Biochemist: A phenylalanine juts from a helix of our target, a DUF4442 domain-containing protein from Flavobacteriales, right beside a tryptophan.

The target sequence is: MLNQLFYRSLEAAKQGKVFWLNAVFKRILPFNAPHGIRVLSFNDNEVRVTLPDRRVNRNHLKGTHACAIATACEFCSGLAVLAQFDMKDYRLIMNRLEVDYLRRPSKGACVAKADISPNLREEVQELVDESADGAARFVMPSMLLDASGKEVARATVHWQVKPWTKVKYKPTT

The starting minibinder, 72 residues long, is: QELSVEELIEENKRQAKESYEEALEKAKKKGNPTAIAFAEYAYAYAVGNDEYPDKFDISEEEFDEVLELFLQ

Here is the predicted structure of the unmutated complex.
């Protein structure tokens, strides 16, 4: 993982310039990159992520692959958590991903969206303080809109956020 | 109020073009062919150009140097 440069690209994204953040993610997220999953907006209030209408994202019925939808929603949700929590100080892990597929997307690119509660940081910090193992466990929902603006999927993404000072096993640099 | 799906994507493409042009100018002033190629790689991804090569094979050190140049 990139260190200072990654965090500088996050800060640029919060100022409206997602270009370099996307360049970093293309390199460090080889699972996402071939699917064209990109950040459109990243700040303290919201995350928006595109899932393009590409052949690699289609299922056998020429619709949008359920797992491509899940990936876009999970990535969007995880970025929403990262908007509030610095990965230098906190370990972020997804424990559970639930997706409701509500309708078939129309032709064209989709956008995953997550809206960030202004209270999220305080609520998660309280959960950390109250927990026996120092881990906050919470949901950051996201949803997918198709090109016509219809909600086509809804994701319930379960996260664990834990201060590195409370982690027993740390990955080597 | 909130931008539509299409408006979000088009605004992102506009901003990506602006960022790309700035990066390309910096890379050309430095005479750094790796930085030029990286700016083009980043731009192709940013605008969803599937026809551009999906690999850009540089070392981790080269990637960091180029990114440092552009984030100054």
């Amino acid at each position: 993982m990139l260190n200072q440069l990654f965090y500088r690209s996050l800060e640029a994204a919060k100022q409206g310039k997602v270009f370099w953040l996307n360049a970093v993610f293309k390199r460090i997220l080889p699972f996402n990159a071939p699917h064209g999953i990109r950040v459109l907006s990243f700040n303290d209030n919201e995350v928006r992520v595109t899932l393009p209408d590409r052949r690699v994202n289609r299922n056998h019925l020429k619709g949008t692959h359920a797992c491509a939808i899940a990936t876009a929603c999970e990535f969007c949700s995880g970025l929403a958590v990262l908007a509030q929590f610095d990965m230098k100080d906190y370990r972020l892990i997804m424990n559970r991903l639930e997706v409701d597929y509500l309708r078939r997307p129309s032709k064209g690119a989709c956008v995953a969206k997550a809206d960030i509660s202004p209270n999220l940081r305080e609520e998660v910090q309280e959960l950390v303080d109250e927990s026996a193992d120092g881990a906050a466990r919470f949901v950051m929902p996201s949803m997918l809109l198709d090109a016509s603006g219809k909600e086509v999927a809804r994701a319930t993404v379960h996260w664990q956020v834990k201060p590195w000072t409370k982690v027993k096993y740390k990955p080597t640099t | 109020q909130e931008l539509s799906v299409e408006e979000l994507i088009e605004e992102n493409k506009r901003q990506a073009k602006e960022s790309y042009e700035e990066a390309l100018e910096k890379a050309k002033k430095k005479g750094n062919p790796t930085a030029i190629a990286f700016a083009e790689y980043a731009y192709a991804y940013a605008v969803g150009n599937d026809e551009y090569p999906d690999k850009f094979d540089i070392s981790e050190e080269e990637f960091d140097e180029v990114l440092e140049l552009f984030l100054q």

How do they meet?

Structural biologist: That residue is target Phe19, and its neighbour is Trp20. The binder's first two helices gather around them, while the third reaches target Leu5, Arg8 and Val24. Every effect is computed from a predicted structure, and neither is measured.

Biochemist: What happens with Y20H in helix 1 and F63N in helix 3?

Structural biologist: Binder Tyr20 rests against target Phe19, and binder Phe63 against target Val24 and Arg27. This variant is predicted to bind far worse than the start. The histidine only grazes Phe19, the asparagine keeps Arg27 but loses Val24, and binder Leu71 lets go of target Arg8. Smaller polar side chains probably cover these hydrophobic patches poorly, though neither substitution can be blamed alone.

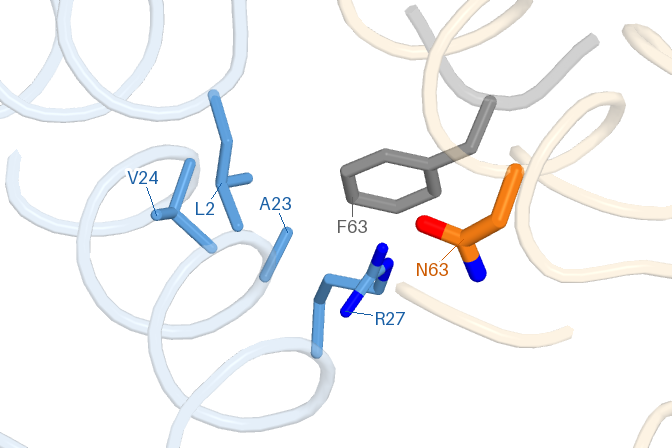
F63N, with the old side chain gray, the new one orange, and target Leu2, Ala23, Val24 and Arg27 blue. Throughout, dashed lines are the polar contacts of just the one model drawn; some don't hold up in repeat predictions, and the text doesn't count them.

Biochemist: And A46T with F63G?

Structural biologist: Binder Ala46, in helix 2, touches target Phe19 and hydrogen bonds through its backbone to target Arg38; binder Phe63 covers target Val24 and Arg27. Relative to the start, the pair is predicted to be deleterious. Threonine hardly reaches either partner, and glycine only skims Arg27. Losing the ring is again a plausible cause, but the branched threonine may also fit badly.

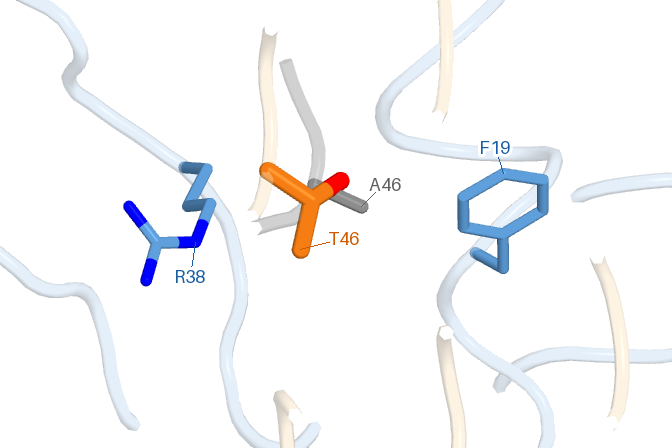
A46T beside target Phe19 and Arg38.

Biochemist: What about L67M and E68R in helix 3?

Structural biologist: Binder Leu67 contacts target Leu5 and Trp20, while binder Glu68 touches that leucine and forms a salt bridge with target Arg8. The result is predicted to be neutral. Methionine keeps both hydrophobic partners, whereas arginine loses the bridge and barely meets Leu5, suggesting that this charge pair contributes little.

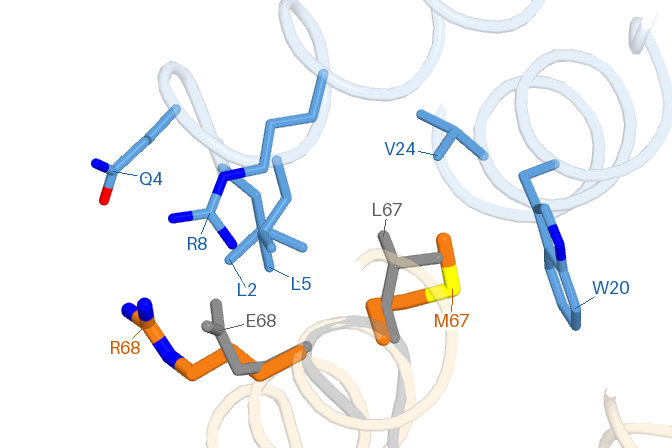
L67M and E68R near target Leu5, Arg8, Trp20 and Val24.

Biochemist: How do the loop substitutions D50Q and L71Q fare?

Structural biologist: Binder Asp50 makes a salt bridge with target Arg54, and binder Leu71 lies against target Leu5, Arg8 and Trp20. The variant is predicted to bind worse than the start. Binder Gln50 touches Arg54 without the bridge. Binder Gln71 hydrogen bonds to target Ser9 and the Leu5 backbone but leaves Trp20, and binder Glu68 loses its bridge too. The new polar contacts may not repay the lost hydrophobic packing.

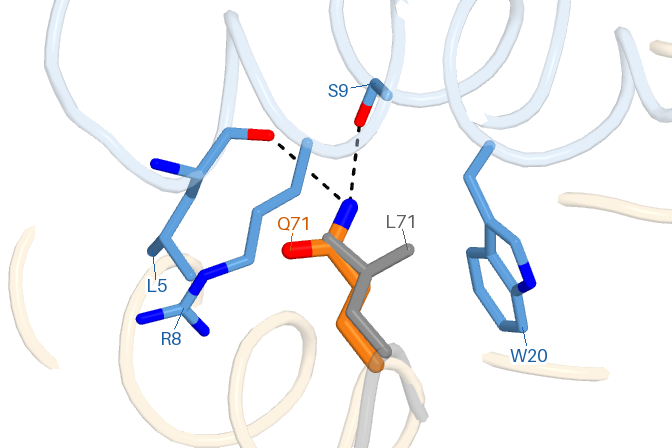
L71Q among target Leu5, Arg8, Ser9 and Trp20.

Biochemist: What does A39L do?

Structural biologist: Binder Ala39, in helix 2, scarcely reaches target Phe19. The substitution is predicted to be beneficial and is carried forward in the best design so far. Leucine contacts both target Phe19 and Trp20, probably filling space beside the rings that a methyl group leaves open. Elsewhere, binder Phe38 slips off Trp20, binder Leu71 leaves target Leu5, and binder Glu60 meets target Met1.

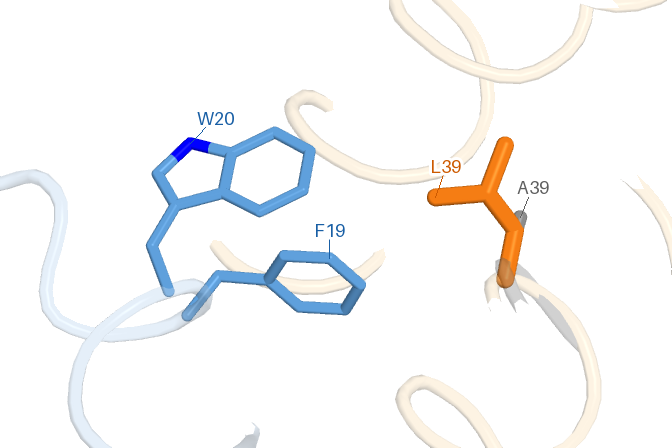
A39L beside target Phe19 and Trp20.

Biochemist: On that background, what of S19I and E60D?

Structural biologist: Binder Ser19, in helix 1, touches target Phe19, and binder Glu60, in helix 3, has that Met1 contact. This variant is predicted to bind better and becomes the best design so far, with both substitutions kept alongside A39L. Isoleucine spans target Lys17, Phe19 and Trp20, aspartate forms a salt bridge with target Arg27, and binder Phe38 returns to Trp20. The gain could come from wider hydrophobic cover, the charge pair or both.

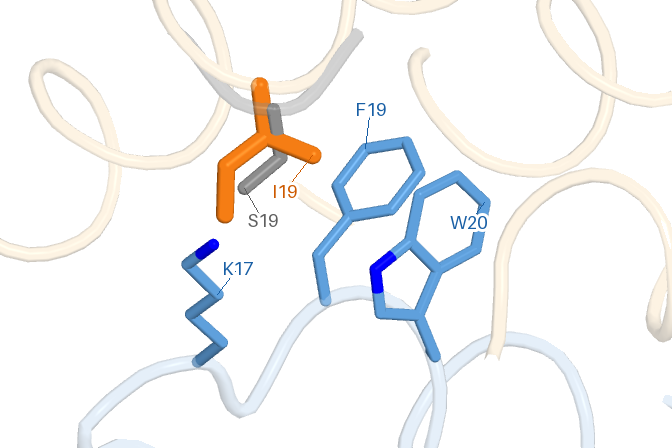
S19I with target Lys17, Phe19 and Trp20.

Biochemist: Suppose N12K and D54Q are added.

Structural biologist: Binder Asn12, in helix 1, leans on target Leu40, and binder Asp54, in a loop, pairs with the charge of target Lys26. Together the changes are predicted to be neutral. The new lysine retains Leu40 and hydrogen bonds to the backbone of target Gly16, while glutamine gives up the salt bridge. These effects may cancel, or both may be small.

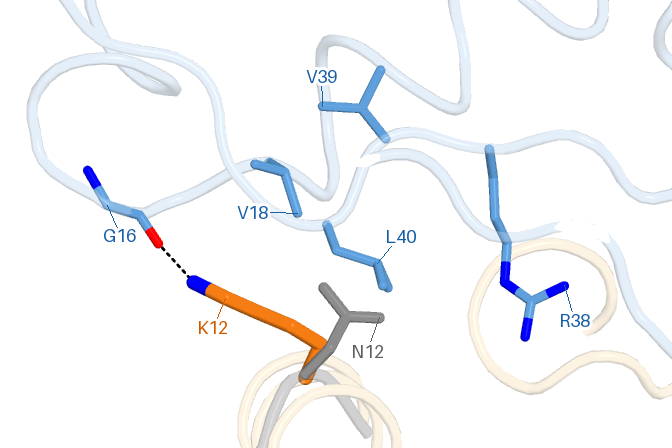
N12K near target Gly16, Arg38 and Leu40.

Biochemist: What happens with Y45F?

Structural biologist: Binder Tyr45, in helix 2, nestles among target Asn22, Lys26, Ala33, Gly36 and Arg38, and hydrogen bonds to the backbone of target Ile37. The variant is predicted to bind about as well as the best design so far. Phenylalanine loses the hydrogen bond but preserves the packing, so the hydroxyl appears dispensable.

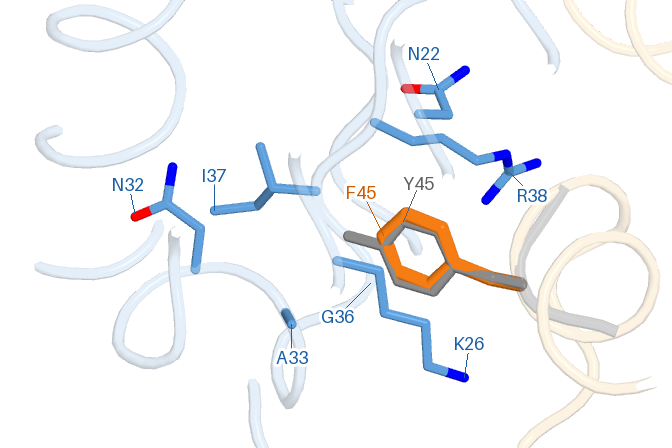
Y45F amid target Asn22, Lys26, Ala33, Gly36, Ile37 and Arg38.

Biochemist: And Y45F together with D50V?

Structural biologist: The best design so far still has Tyr45 in that pocket and Asp50 bridging to target Arg54. Replacing both is predicted to be neutral. The ring packs as before, and valine touches Arg54 without a charge pair. That bridge seems unnecessary here, hinting that L71Q is the costlier half of the earlier loop variant.

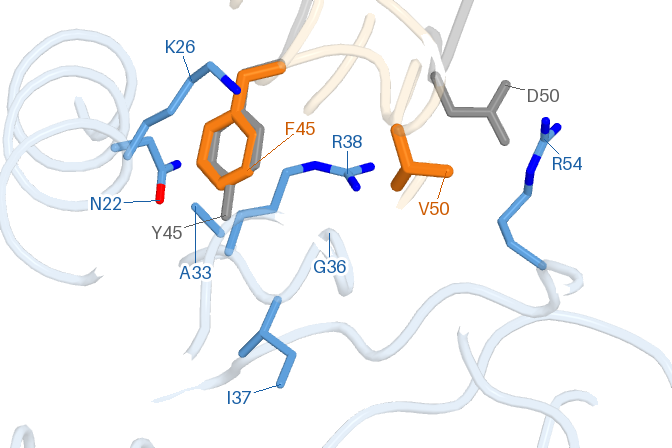
Y45F and D50V with target Asn22, Lys26, Ile37, Arg38 and Arg54.

Biochemist: What if Y45F comes with Q72N?

Structural biologist: Binder Tyr45 starts with the same contacts, and the binder's terminal Gln72 just brushes target Arg8. Predicted binding is essentially unchanged. The bond to target Ile37 disappears again, while the asparagine's backbone hydrogen bonds to Arg8. A bond at a potentially mobile chain end may be worth little.

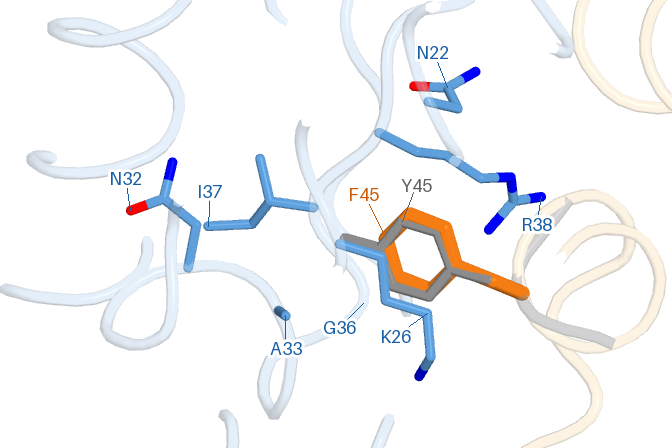
Y45F with target Asn22, Lys26, Asn32, Ala33, Ile37 and Arg38.

Biochemist: How about V5T and Y41M?

Structural biologist: Binder Val5, early in helix 1, sits against target Val111, Leu145, Asp146 and Ala147; binder Tyr41, in helix 2, lies along target Lys26. The pair is predicted to be neutral. Threonine keeps Val111 and Ala147, loses Leu145 and hydrogen bonds to the Asp146 backbone, while methionine maintains the Lys26 contact. Each probably preserves enough of the original packing.

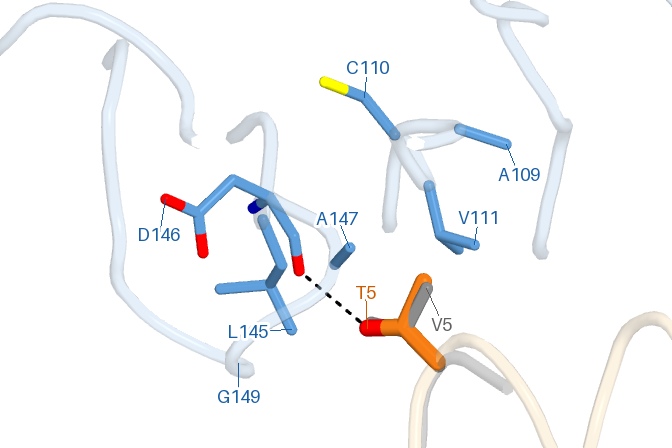
V5T near target Val111, Leu145, Asp146 and Ala147.

Biochemist: What does F38I do on its own?

Structural biologist: Binder Phe38, in helix 2, contacts target Trp20 and Ala23. The variant is predicted to bind much like the best design so far. Isoleucine has no consistent target contact, and binder Leu67 shifts from target Trp20 to Leu5. Meanwhile binder Phe63 picks up target Ala23, and binder Tyr41 reaches target Arg27, so neighbours may compensate.

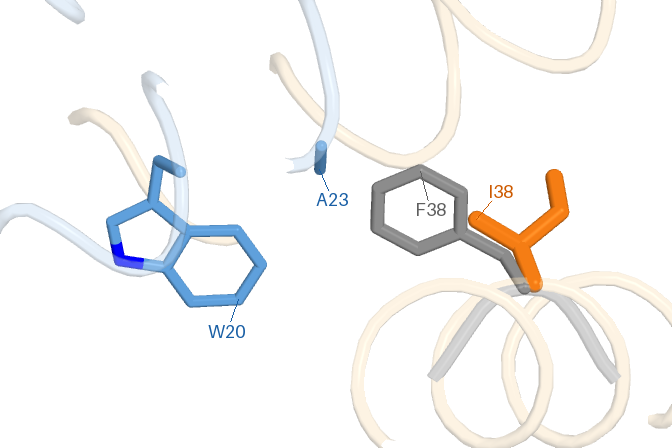
F38I beside target Trp20 and Ala23.

Biochemist: And I9L with A46Y?

Structural biologist: Binder Ile9, in helix 1, touches target Val111, and binder Ala46 meets target Phe19 and Arg38. The prediction is neutral. Leucine adds target Leu40, Thr50 and Ala109; tyrosine lies against Phe19 and Arg38 and hydrogen bonds to target Asn22. Other hydrogen bonds appear, and binder Asp50 loses its salt bridge. The contacts don't explain the lack of gain, but binder position 46 can evidently accommodate a large residue in this pairing.

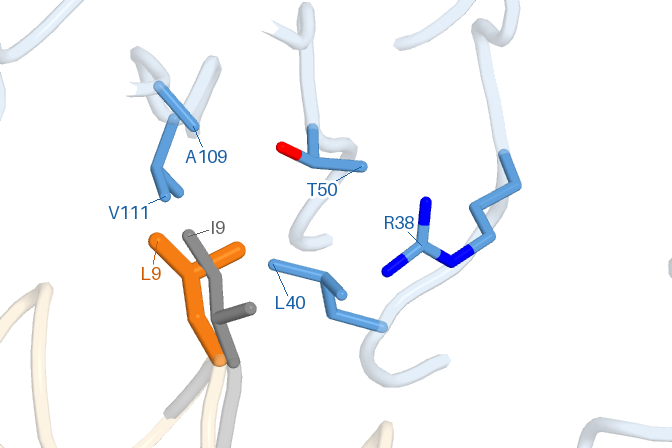
I9L among target Leu40, Thr50, Ala109 and Val111.

Biochemist: What comes of Q15Y and I19W in helix 1?

Structural biologist: Binder Gln15 only grazes target Gly16, whereas binder Ile19 covers target Lys17, Phe19 and Trp20. Against the best design so far, the combination is predicted to be deleterious. The tyrosine finds no lasting partner, and the new tryptophan contacts Gly16, Lys17 and Phe19 but misses Trp20. It may be too bulky to settle where isoleucine does, although Q15Y could contribute.

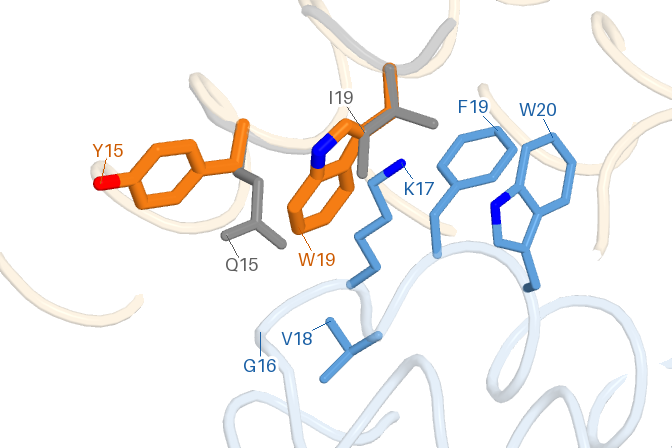
I19W and Q15Y near target Gly16, Lys17, Phe19 and Trp20.

Biochemist: How does V5P fare?

Structural biologist: Binder Val5 occupies the patch formed by target Val111, Leu145, Asp146 and Ala147. Proline there is predicted to be neutral. It retains Val111 and Leu145 and trades the others for target Gly149. Proline is often tolerated in a helix's first turn, which probably applies here.

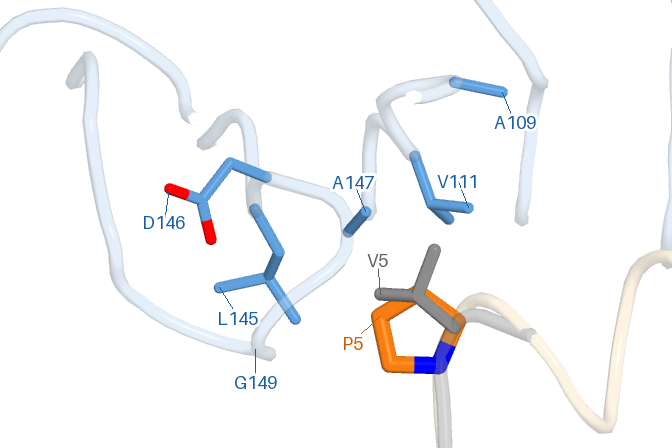
V5P with target Val111, Leu145, Ala147 and Gly149.

Biochemist: What about A23M?

Structural biologist: Binder Ala23, in helix 1, touches target Trp20. With methionine, the design is predicted to bind about equally well. The longer side chain finds no partner beyond Trp20, and binder Phe38 loses contact with the target's own Ala23. Extra length seems to offer little.

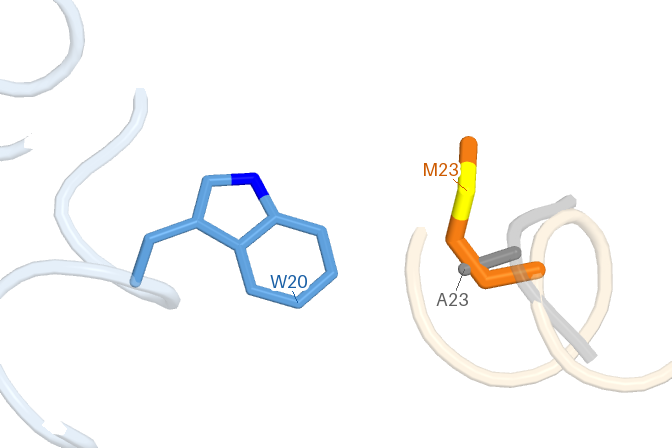
A23M beside target Trp20.

Biochemist: And A23V?

Structural biologist: Starting again from binder Ala23 against target Trp20, this substitution is also predicted to be neutral. Valine keeps the same contact, suggesting that alanine already supplies what this spot needs.

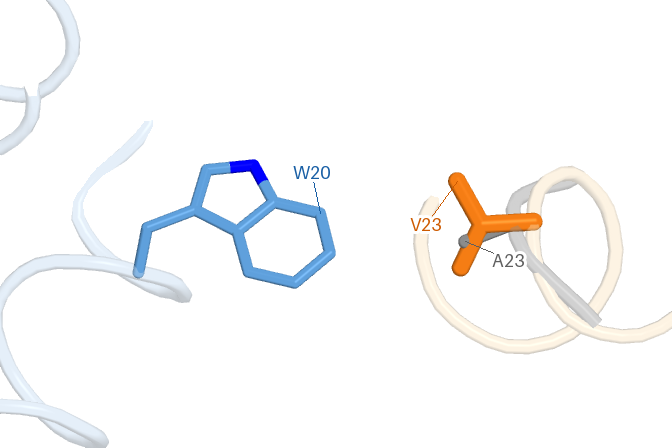
A23V beside target Trp20.

Biochemist: Which design comes out best overall?

Structural biologist: The one carrying S19I, A39L and E60D. It is predicted to bind far better than the start, and its interface is modelled with confidence.

Its sequence is: QELSVEELIEENKRQAKEIYEEALEKAKKKGNPTAIAFLEYAYAYAVGNDEYPDKFDISDEEFDEVLELFLQ

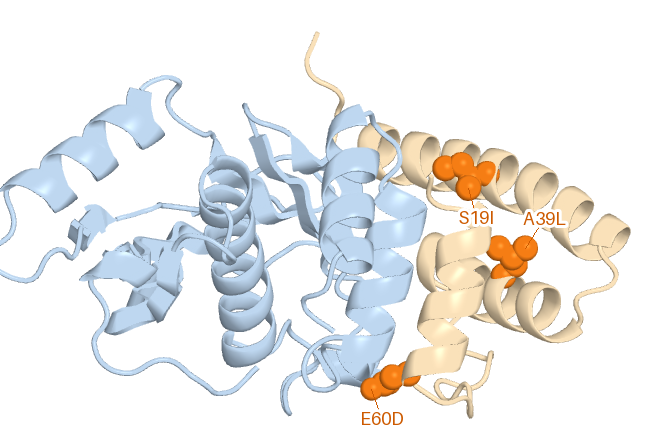
The whole final complex, with the target pale blue, the binder pale orange, and the side chains changed by S19I, A39L and E60D as orange spheres.

Biochemist: So what does this target want from a binder?

Structural biologist: The predictions favor hydrophobic cover over target Phe19 and Trp20. Leucine at binder position 39 is the clearest case, since it is the only gain from a lone substitution. Isoleucine at binder position 19 is favored in company with aspartate at 60, which pairs with target Arg27. The predictions also favor keeping aromatic rings at binder positions 20 and 63 and leucine at 71, though that evidence comes from paired substitutions.

Binder position 45 packs broadly with either tyrosine or phenylalanine, and positions 5, 23 and 38 tolerate the replacements tried. The salt bridges to target Arg8 and Arg54 look dispensable, and extra hydrogen bonds bring no clear predicted benefit. The changes to avoid appear to be polar or tiny replacements for the binder's hydrophobic contacts at 20, 63 and 71, and probably a side chain as bulky as tryptophan at 19.